# Mutating a minibinder against an Aromatoleum ribbon-helix-helix protein

The binder covers a mostly helical surface on a ribbon-helix-helix domain-containing protein from Aromatoleum. One long target helix presents a stripe of methionine, isoleucine and leucine bordered by charged side chains, beside a smaller patch formed by residues earlier in the chain.

Target sequence: MCEYFVKADPIQYEQRTRTIRIHGVLTSIRLENMVWDILAEMAEEEHCTTNHLVVSFHDEILAHRGEVPNFASFLRITCMRHLRRKLTAAERALPNEPAPAPQLAPPRIVAVAGRS

Starting binder, 67 residues: SEEEEDDEDDDAEAAALFNGSDPEGGGRFRRYLRRLLRVVKRLIKDDPDNEEFREVLRLVKRILRRI

Backbone model:
Amino acid sequence: MCEYFVKADPIQYEQRTRTIRIHGVLTSIRLENMVWDILAEMAEEEHCTTNHLVVSFHDEILAHRGEVPNFASFLRITCMRHLRRKLTAAERALPNEPAPAPQLAPPRIVAVAGRS
Amino acid sequence: SEEEEDDEDDDAEAAALFNGSDPEGGGRFRRYLRRLLRVVKRLIKDDPDNEEFREVLRLVKRILRRI
Repeated sequence: MCEYFVKADPIQYEQRTRTIRIHGVLTSIRLENMVWDILAEMAEEEHCTTNHLVVSFHDEILAHRGEVPNFASFLRITCMRHLRRKLTAAERALPNEPAPAPQLAPPRIVAVAGRS
Repeated sequence: SEEEEDDEDDDAEAAALFNGSDPEGGGRFRRYLRRLLRVVKRLIKDDPDNEEFREVLRLVKRILRRI
């Protein structure tokens, strides 16, 4: 019954290379599987494919800088920045900060068994 | 003009991530954060001066202490 949840832990550190055509040039990009997963989530939010998102990033950099150095590094940083923004919002929703959050309903994730 | 549709699905998705749709929902989120922690530590090894990676590391550790 609990096996409906996929246990994909062993492959998280493995890097995977994808070849993406960018303006007629085949570009091989090697990133960690987790970074590819984050890119896919970002693309889903933008209602496009991962490849379209990657090309869009490439085009933005090229337009602003005239070249695209260390594209894999840029993608890693961009994914981590995206994830930081989401996790920051999640942290603000937690009720345990020293400054009290607004009076919110108890979080469903944690049923605090304290004196309520 | 027409009214905006309710976008409760985005809020429900965020709430489901932290509330969990199962009794161990917090366990899956904790496991995800632990995996993220390992990836970020490796990224810092390759780029030690990267402020973004360091900020993510601190944030993940902070959240893990609270959940």

Binder helix 2 lies across target Q12, Y13, M34, M80, L83 and L87, while binder helix 3 follows the target from R76 to L94. All structures and binding outcomes here come from computation, not measurement. Each trial modifies the current lead, initially the starting binder. Mutated positions always belong to the binder, and the residues they contact belong to the target.

## Trial 1: E52->D + L59->F

In helix 3, E52 rests against I77 and M80 and forms salt bridges with R81 and R84, while L59 touches R84 and L87. The mutations leave the predicted hold on the target far looser. No reliable pose emerges, but aspartate may fall short of the arginines, or phenylalanine may crowd the helix.

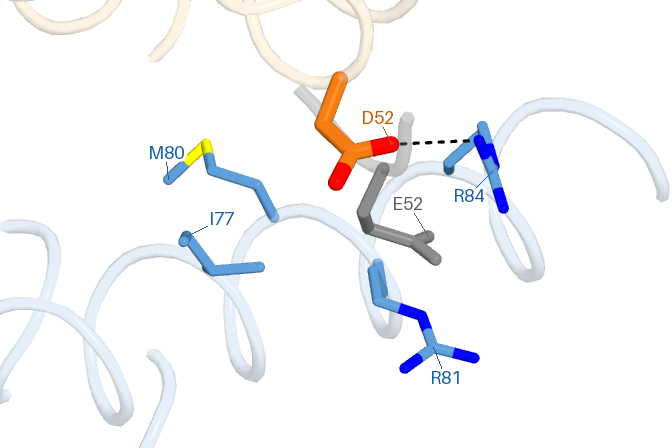
E52->D near I77, M80, R81 and R84, with the old side chain gray, the new one orange and target residues blue. Here and below, any dashes link polar atoms that lie close in one sampled model; only those that persist from model to model count as bonds in the text.

## Trial 2: V39->A + R42->Y

In helix 2, V39 contacts Y13 and M34, and R42 grazes Y13. Our calculations indicate that the pair disfavors complex formation. A39 meets Q12 and Y42 leans on Y13. The binder shifts, gaining contacts from its V40 to M34 and its L43 to E32, while its F29 and L33 leave L87 and its Y32 leaves M34. Those losses probably outweigh the gains.

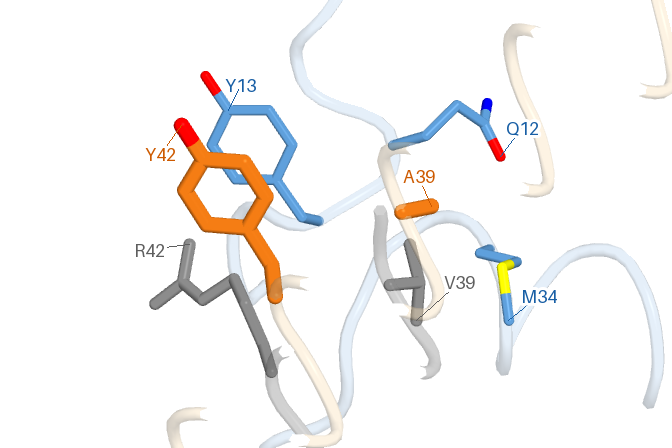
V39->A + R42->Y beside target Q12, Y13 and M34.

## Trial 3: R28->W + F53->I + R66->V

R28 in helix 2 has no regular partner. In helix 3, F53 nestles against R76, I77 and M80, and R66 pairs with E91 and E97 while touching L94. The variant's modelled grip loosens sharply. Its placement is uncertain, and losing either the aromatic ring or the salt bridges could be responsible.

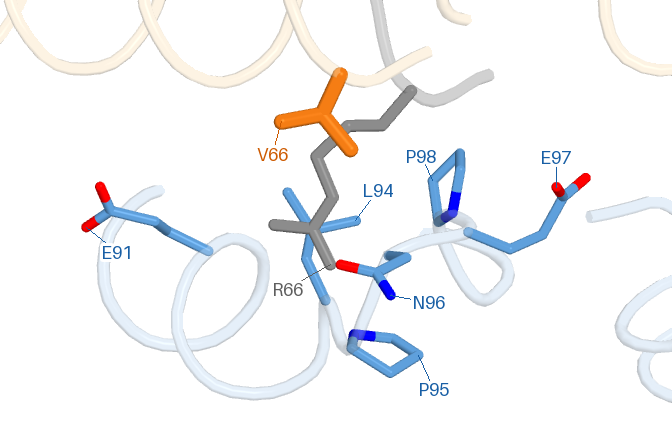
R66->V near target E91, L94 and E97.

## Trial 4: N19->E + L33->M + R66->K

N19 in helix 1 makes no lasting contact, L33 in helix 2 touches L87, and R66 bridges to E91 and E97. The predicted hold is looser than the current lead's. M33 keeps L87, and K66 keeps E91 and L94 but not E97. In the shifted pose binder E52 also loses its salt bridge to R81, so weaker charge pairing is a plausible cause.

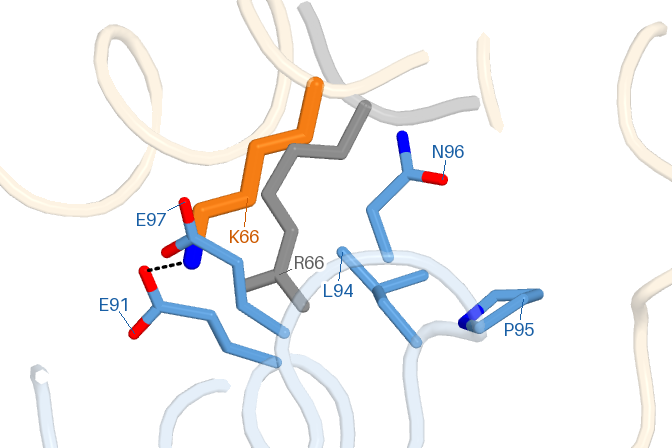
R66->K with target E91, L94 and E97.

## Trial 5: F18->L + F53->L

F18 in helix 1 has no consistent target contact, whereas F53 sits against R76, I77 and M80. Calculations indicate that the two leucines strongly disfavor the complex. No dependable pose is found. Leucine may cover less of that patch than a flat ring, though an effect of position 18 cannot be excluded.

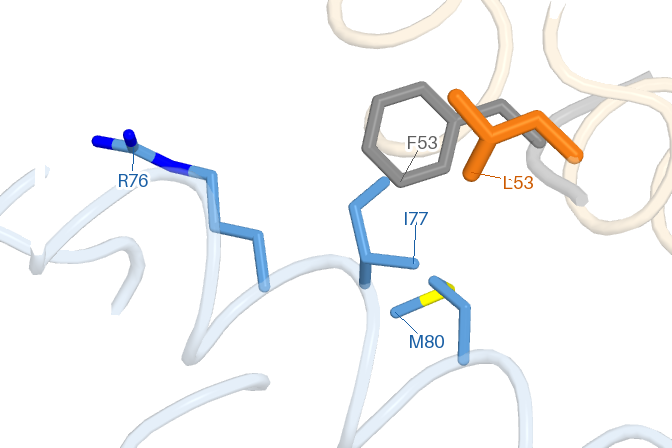
F53->L against target R76, I77 and M80.

## Trial 6: F29->Y + R66->K

F29 in helix 2 touches L87, and R66 reaches E91, L94 and E97. The variant's computed grip loosens. The pose moves, with Y29 still on L87 and K66 on E91 and L94. Both lysine variants lack the E97 salt bridge, a possible shared cause, but neither tests lysine alone.

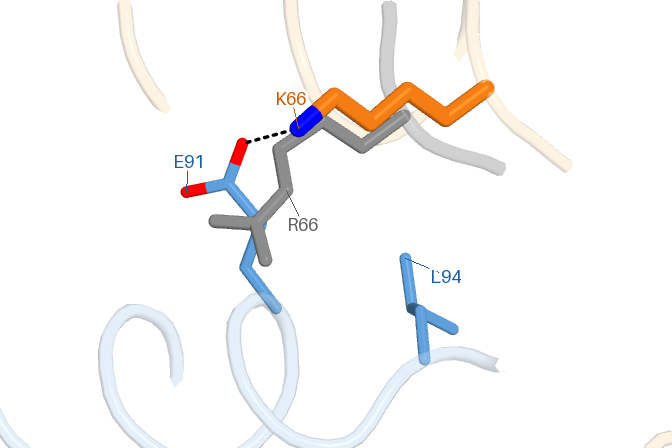
R66->K near target E91 and L94, with the old binder laid onto the new pose.

## Trial 7: L33->Q + L59->F

Both leucines contact L87, and L59 also meets R84. Replacing them leaves the expected hold much looser. The binder cannot be placed reliably. A polar amide probably suits L87 poorly, and phenylalanine at 59, shared with trial 1, may be too bulky.

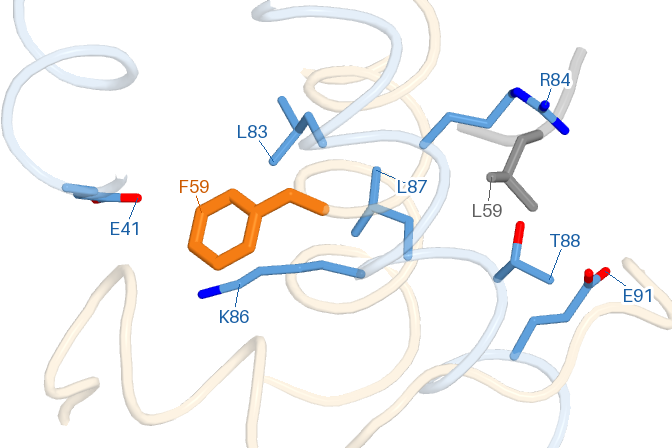
L59->F near target R84, L87 and T88, with the variant laid onto the earlier design's pose.

## Trial 8: R66->W + I67->V

At the binder's C-terminus, both residues touch L94, and R66 adds its salt bridges. By our calculations, these mutations heavily disfavor complex formation. The pose is unresolved, but tryptophan cannot form a salt bridge and valine offers L94 less surface, which may release this end.

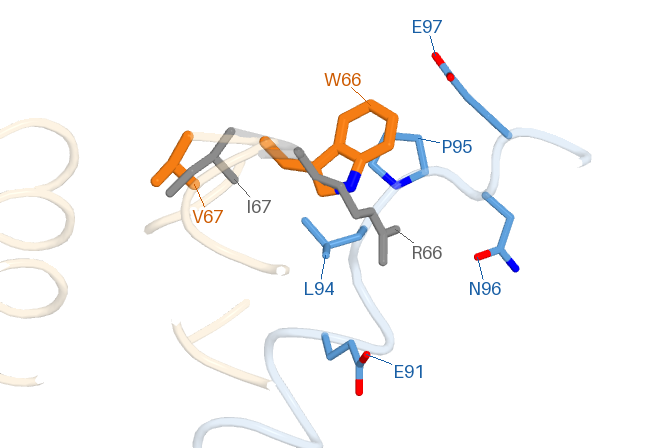
R66->W + I67->V beside target E91, L94 and E97.

## Trial 9: F18->Y + G26->M + E55->Q

Neither F18 nor G26, in helix 2, steadily engages the target, while E55 in helix 3 forms a salt bridge with R84. The predicted grip tightens, and this variant becomes the current lead, carrying all three mutations forward.

In the adjusted pose, Y18 reaches A90, M26 brushes L94, and Q55 lies against R84 without the charge pair. Wider coverage around the end of the target helix may explain the gain, although no single mutation can be credited. Binder R66 now contacts L94 without its salt bridges, suggesting that they are dispensable in this pose.

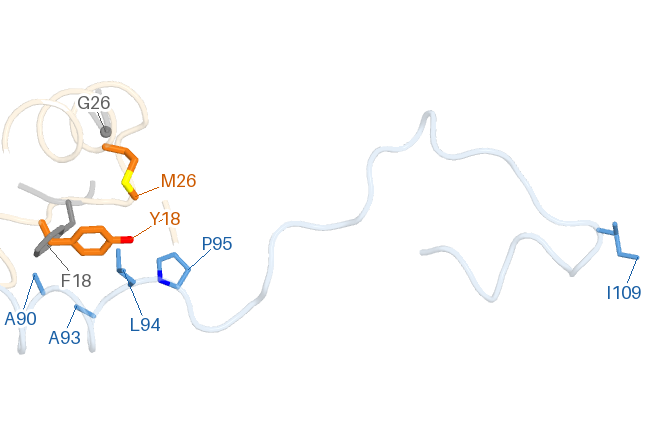
F18->Y + G26->M near target A90, A93 and L94.

## Trial 10: M26->V + V56->Q

M26 only skims L94, while V56, midway along helix 3, sits on M80 and R84. The mutations leave the modelled hold far looser than the new lead's. No trustworthy pose results. Burying a polar glutamine against M80 is a likely cost, and valine at 26 may suit a helix less well than methionine.

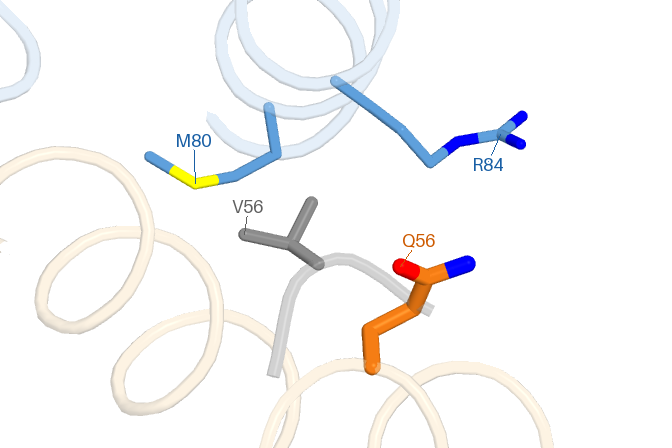
V56->Q at target M80 and R84, with the variant laid onto the earlier design's pose.

## Trial 11: L59->W + R66->I

L59 lies against R84 and L87, and R66 against L94. Our calculations show complex formation to be strongly disfavored. Without a settled pose the cause is uncertain, but tryptophan may overfill the space at 59, as suspected for phenylalanine, and isoleucine lacks arginine's reach.

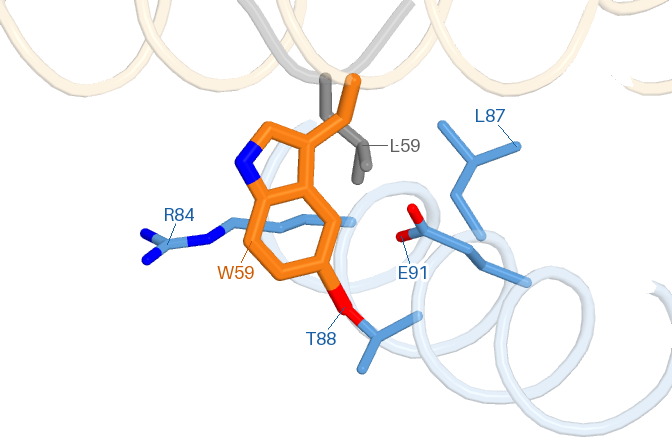
L59->W among target R84, L87, T88 and E91.

## Trial 12: E13->A + R35->V

Binder E13 in helix 1 has no stable partner, and R35 in helix 2 lightly touches target A8, D9, Y13 and M34. The predicted grip neither tightens nor loosens appreciably, so the current lead stays. V35 settles against A8 and M34 in a shifted pose, perhaps an even trade for the arginine's glancing contacts.

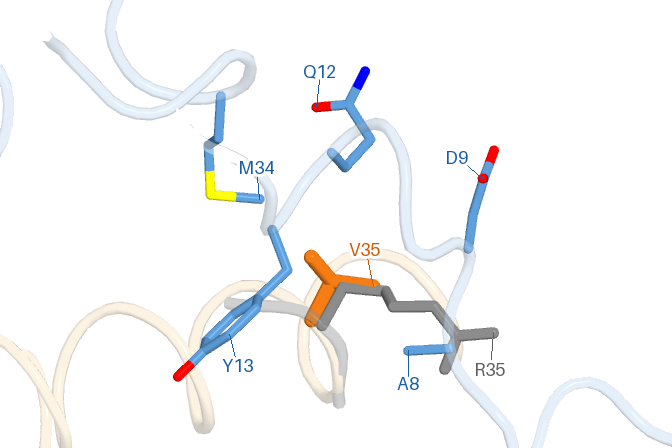
R35->V near target A8, D9, Y13 and M34.

## Trial 13: R38->F + V40->T + R66->N

In helix 2, R38 lies against Y13 and hydrogen-bonds to it, and V40 grazes M80. R66 touches L94. These mutations leave the computed hold much looser. The binder moves and none of the new side chains keeps a regular contact, so losing attachment at both Y13 and L94 may account for the drop.

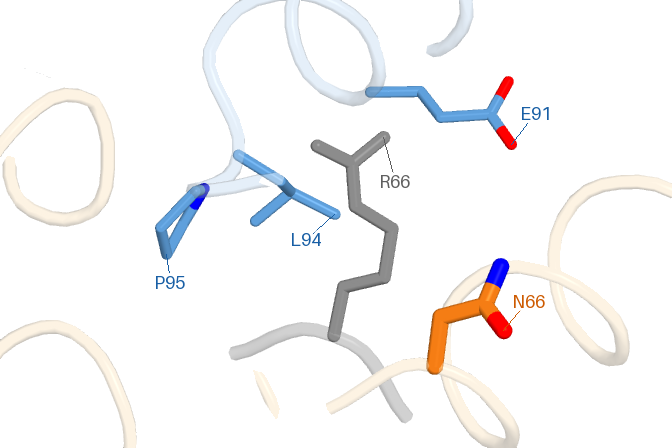
R66->N near target E91, L94 and P95.

## Trial 14: R38->L + F53->Q + R66->M

R38 engages Y13, F53 covers R76, I77 and M80, and R66 meets L94. Calculations indicate that the combination greatly disfavors binding. No clear pose is available. Glutamine seems a poor substitute for a ring on a largely nonpolar patch, though the other mutations may contribute.

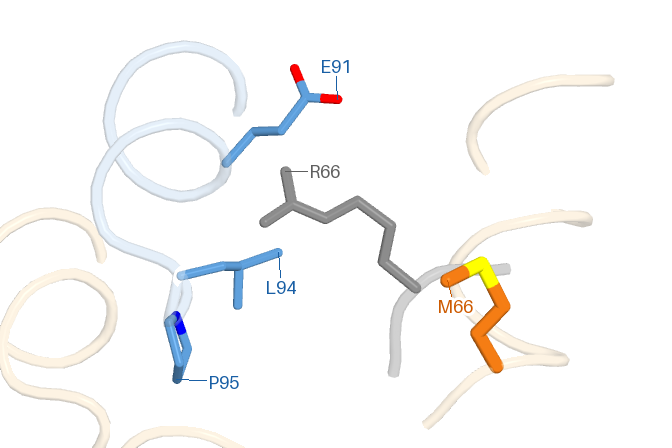
R66->M near target E91, L94 and P95, with the variant laid onto the earlier design's pose.

## Trial 15: F53->L + L59->A

F53 contacts R76, I77 and M80, and L59 contacts R84 and L87 farther along the same target helix. The variant's expected grip loosens greatly. Its position is ill defined, plausibly because shrinking both side chains strips too much hydrophobic surface from helix 3.

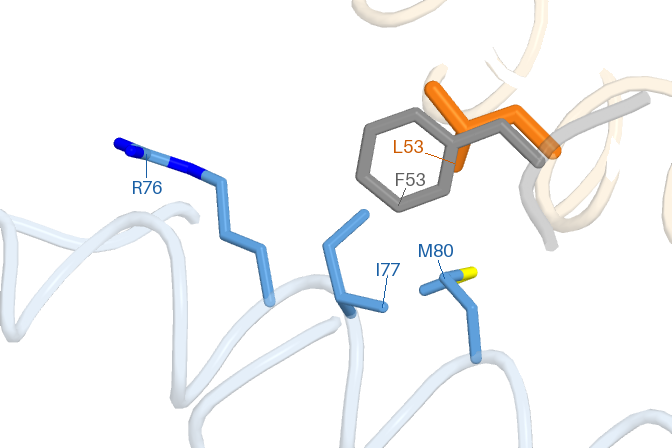
F53->L beside target R76, I77 and M80.

## Trial 16: D10->Y + V56->Y

D10 in helix 1 makes no persistent contact, while V56 fits against M80 and R84. The tyrosines leave the predicted hold far looser, with no convincing pose. Tyrosine and the glutamine of trial 10 are both larger and more polar than valine, suggesting that position 56 occupies a tight, nonpolar space.

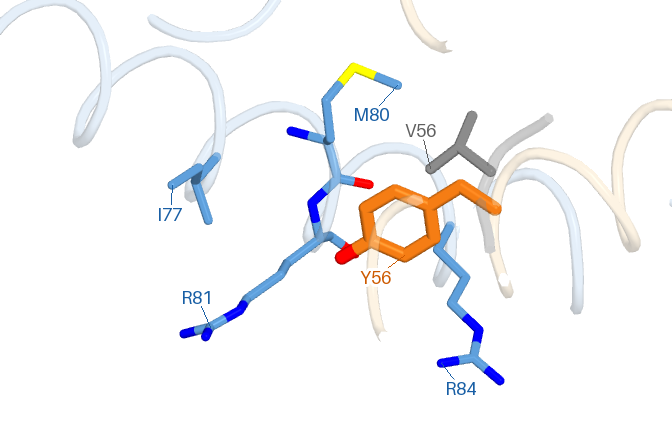
V56->Y among target I77, M80, R81 and R84.

## Trial 17: Y18->M + F53->M

Y18 rests on A90, and F53 on R76, I77 and M80. Our calculations indicate that the methionines strongly disfavor the complex. M18 loses A90 and M53 retains only R76, although binder L59 picks up E91 as the pose shifts. A flexible chain apparently fails to replace a ring at one or both sites.

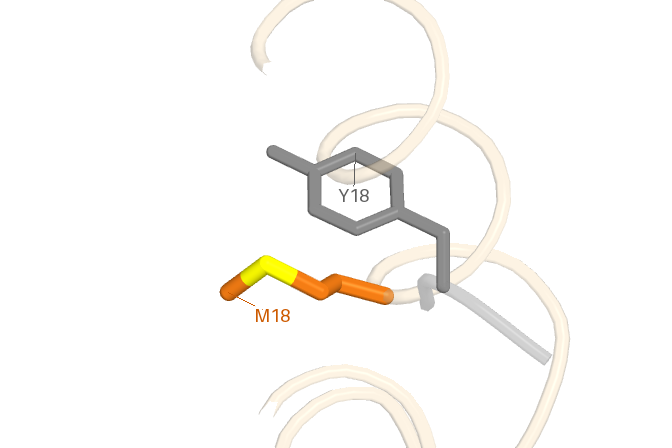
Y18->M, with the old binder laid onto the new pose and no target residue close enough to draw.

## Trial 18: E2->Q + L36->M + R66->Q

E2, in the N-terminal loop, has no regular partner. L36 in helix 2 contacts M34, M80 and L83, and R66 touches L94. The modelled grip loosens sharply. In the shifted pose M36 trades M80 for L87, Q66 keeps L94 and hydrogen-bonds to E91, and binder Y32 leaves M34. These contacts do not readily explain so large a loss.

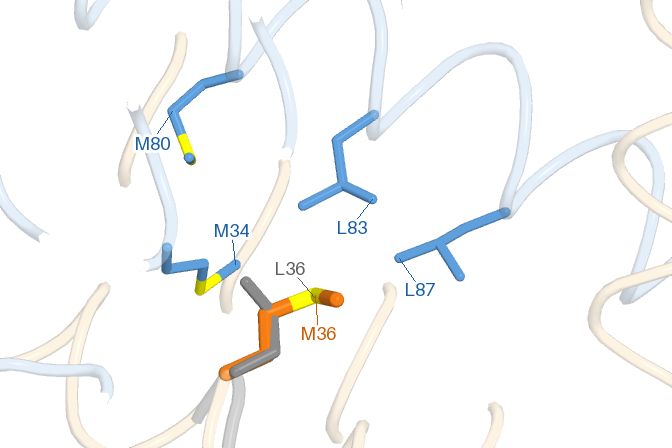
L36->M among target M34, M80, L83 and L87.

## Trial 19: L36->V + R38->K

L36 sits against M34, M80 and L83, and R38 hydrogen-bonds to Y13. The mutations leave the predicted hold tighter, and the variant becomes the current lead.

V36 keeps M34 and L83 but gives up M80, K38 has no lasting contact, and binder Y32 leaves M34. These losses do not explain the gain, though compact valine may let the helix seat better in the shifted pose. The Y13 hydrogen bond appears dispensable here, which weakens it as an explanation for trial 13.

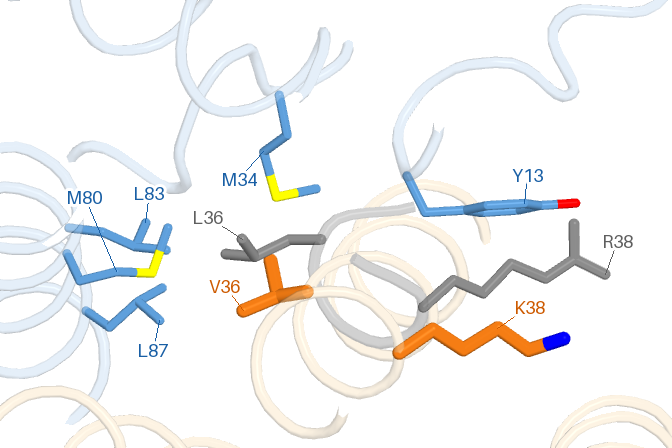
L36->V + R38->K near target Y13, M34, M80 and L83.

## The resulting design and what the target wants

The best design overall carries F18->Y + G26->M + E55->Q from trial 9 and L36->V + R38->K from trial 19, and is predicted to bind better than the start.

Final binder: SEEEEDDEDDDAEAAALYNGSDPEGMGRFRRYLRRVLKVVKRLIKDDPDNEEFRQVLRLVKRILRRI

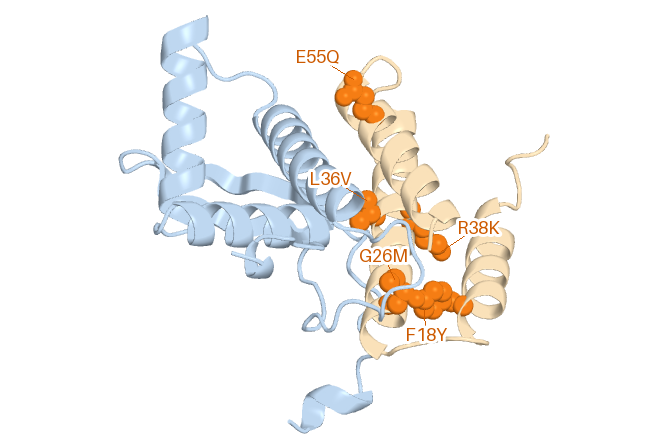
The final complex, with the target pale blue, the binder pale orange and side chains that differ from the start as orange spheres.

The predictions favor two helices covering the target's nonpolar stripe, an interface modelled with confidence in the final design. On binder helix 3, they favor phenylalanine at 53 against R76, I77 and M80, compact valine at 56 against M80 and R84, and medium-sized leucine at 59 against R84 and L87. On helix 2, nonpolar F29 and L33 cover target L87, Y32 and V36 meet target L83, and V36 and V39 cover target M34.

Polar residues line the edge. Binder E52 pairs with target R81 and R84, binder Q55 hydrogen-bonds to target R84, and binder R62 pairs with target E91. Nearby, binder I63 meets target L87 and E91, and binder R66 and I67 rest on target L94. Position 35 appears tolerant, and Y18 and M26 arrive with a predicted gain but are not among the final design's main contacts.

The predictions argue against removing the ring at 53, placing large or polar residues at 56, changing size at 59, or replacing arginine at 66. Every such variant fares worse, but each also carries other mutations, so these preferences are inferred from recurring patterns.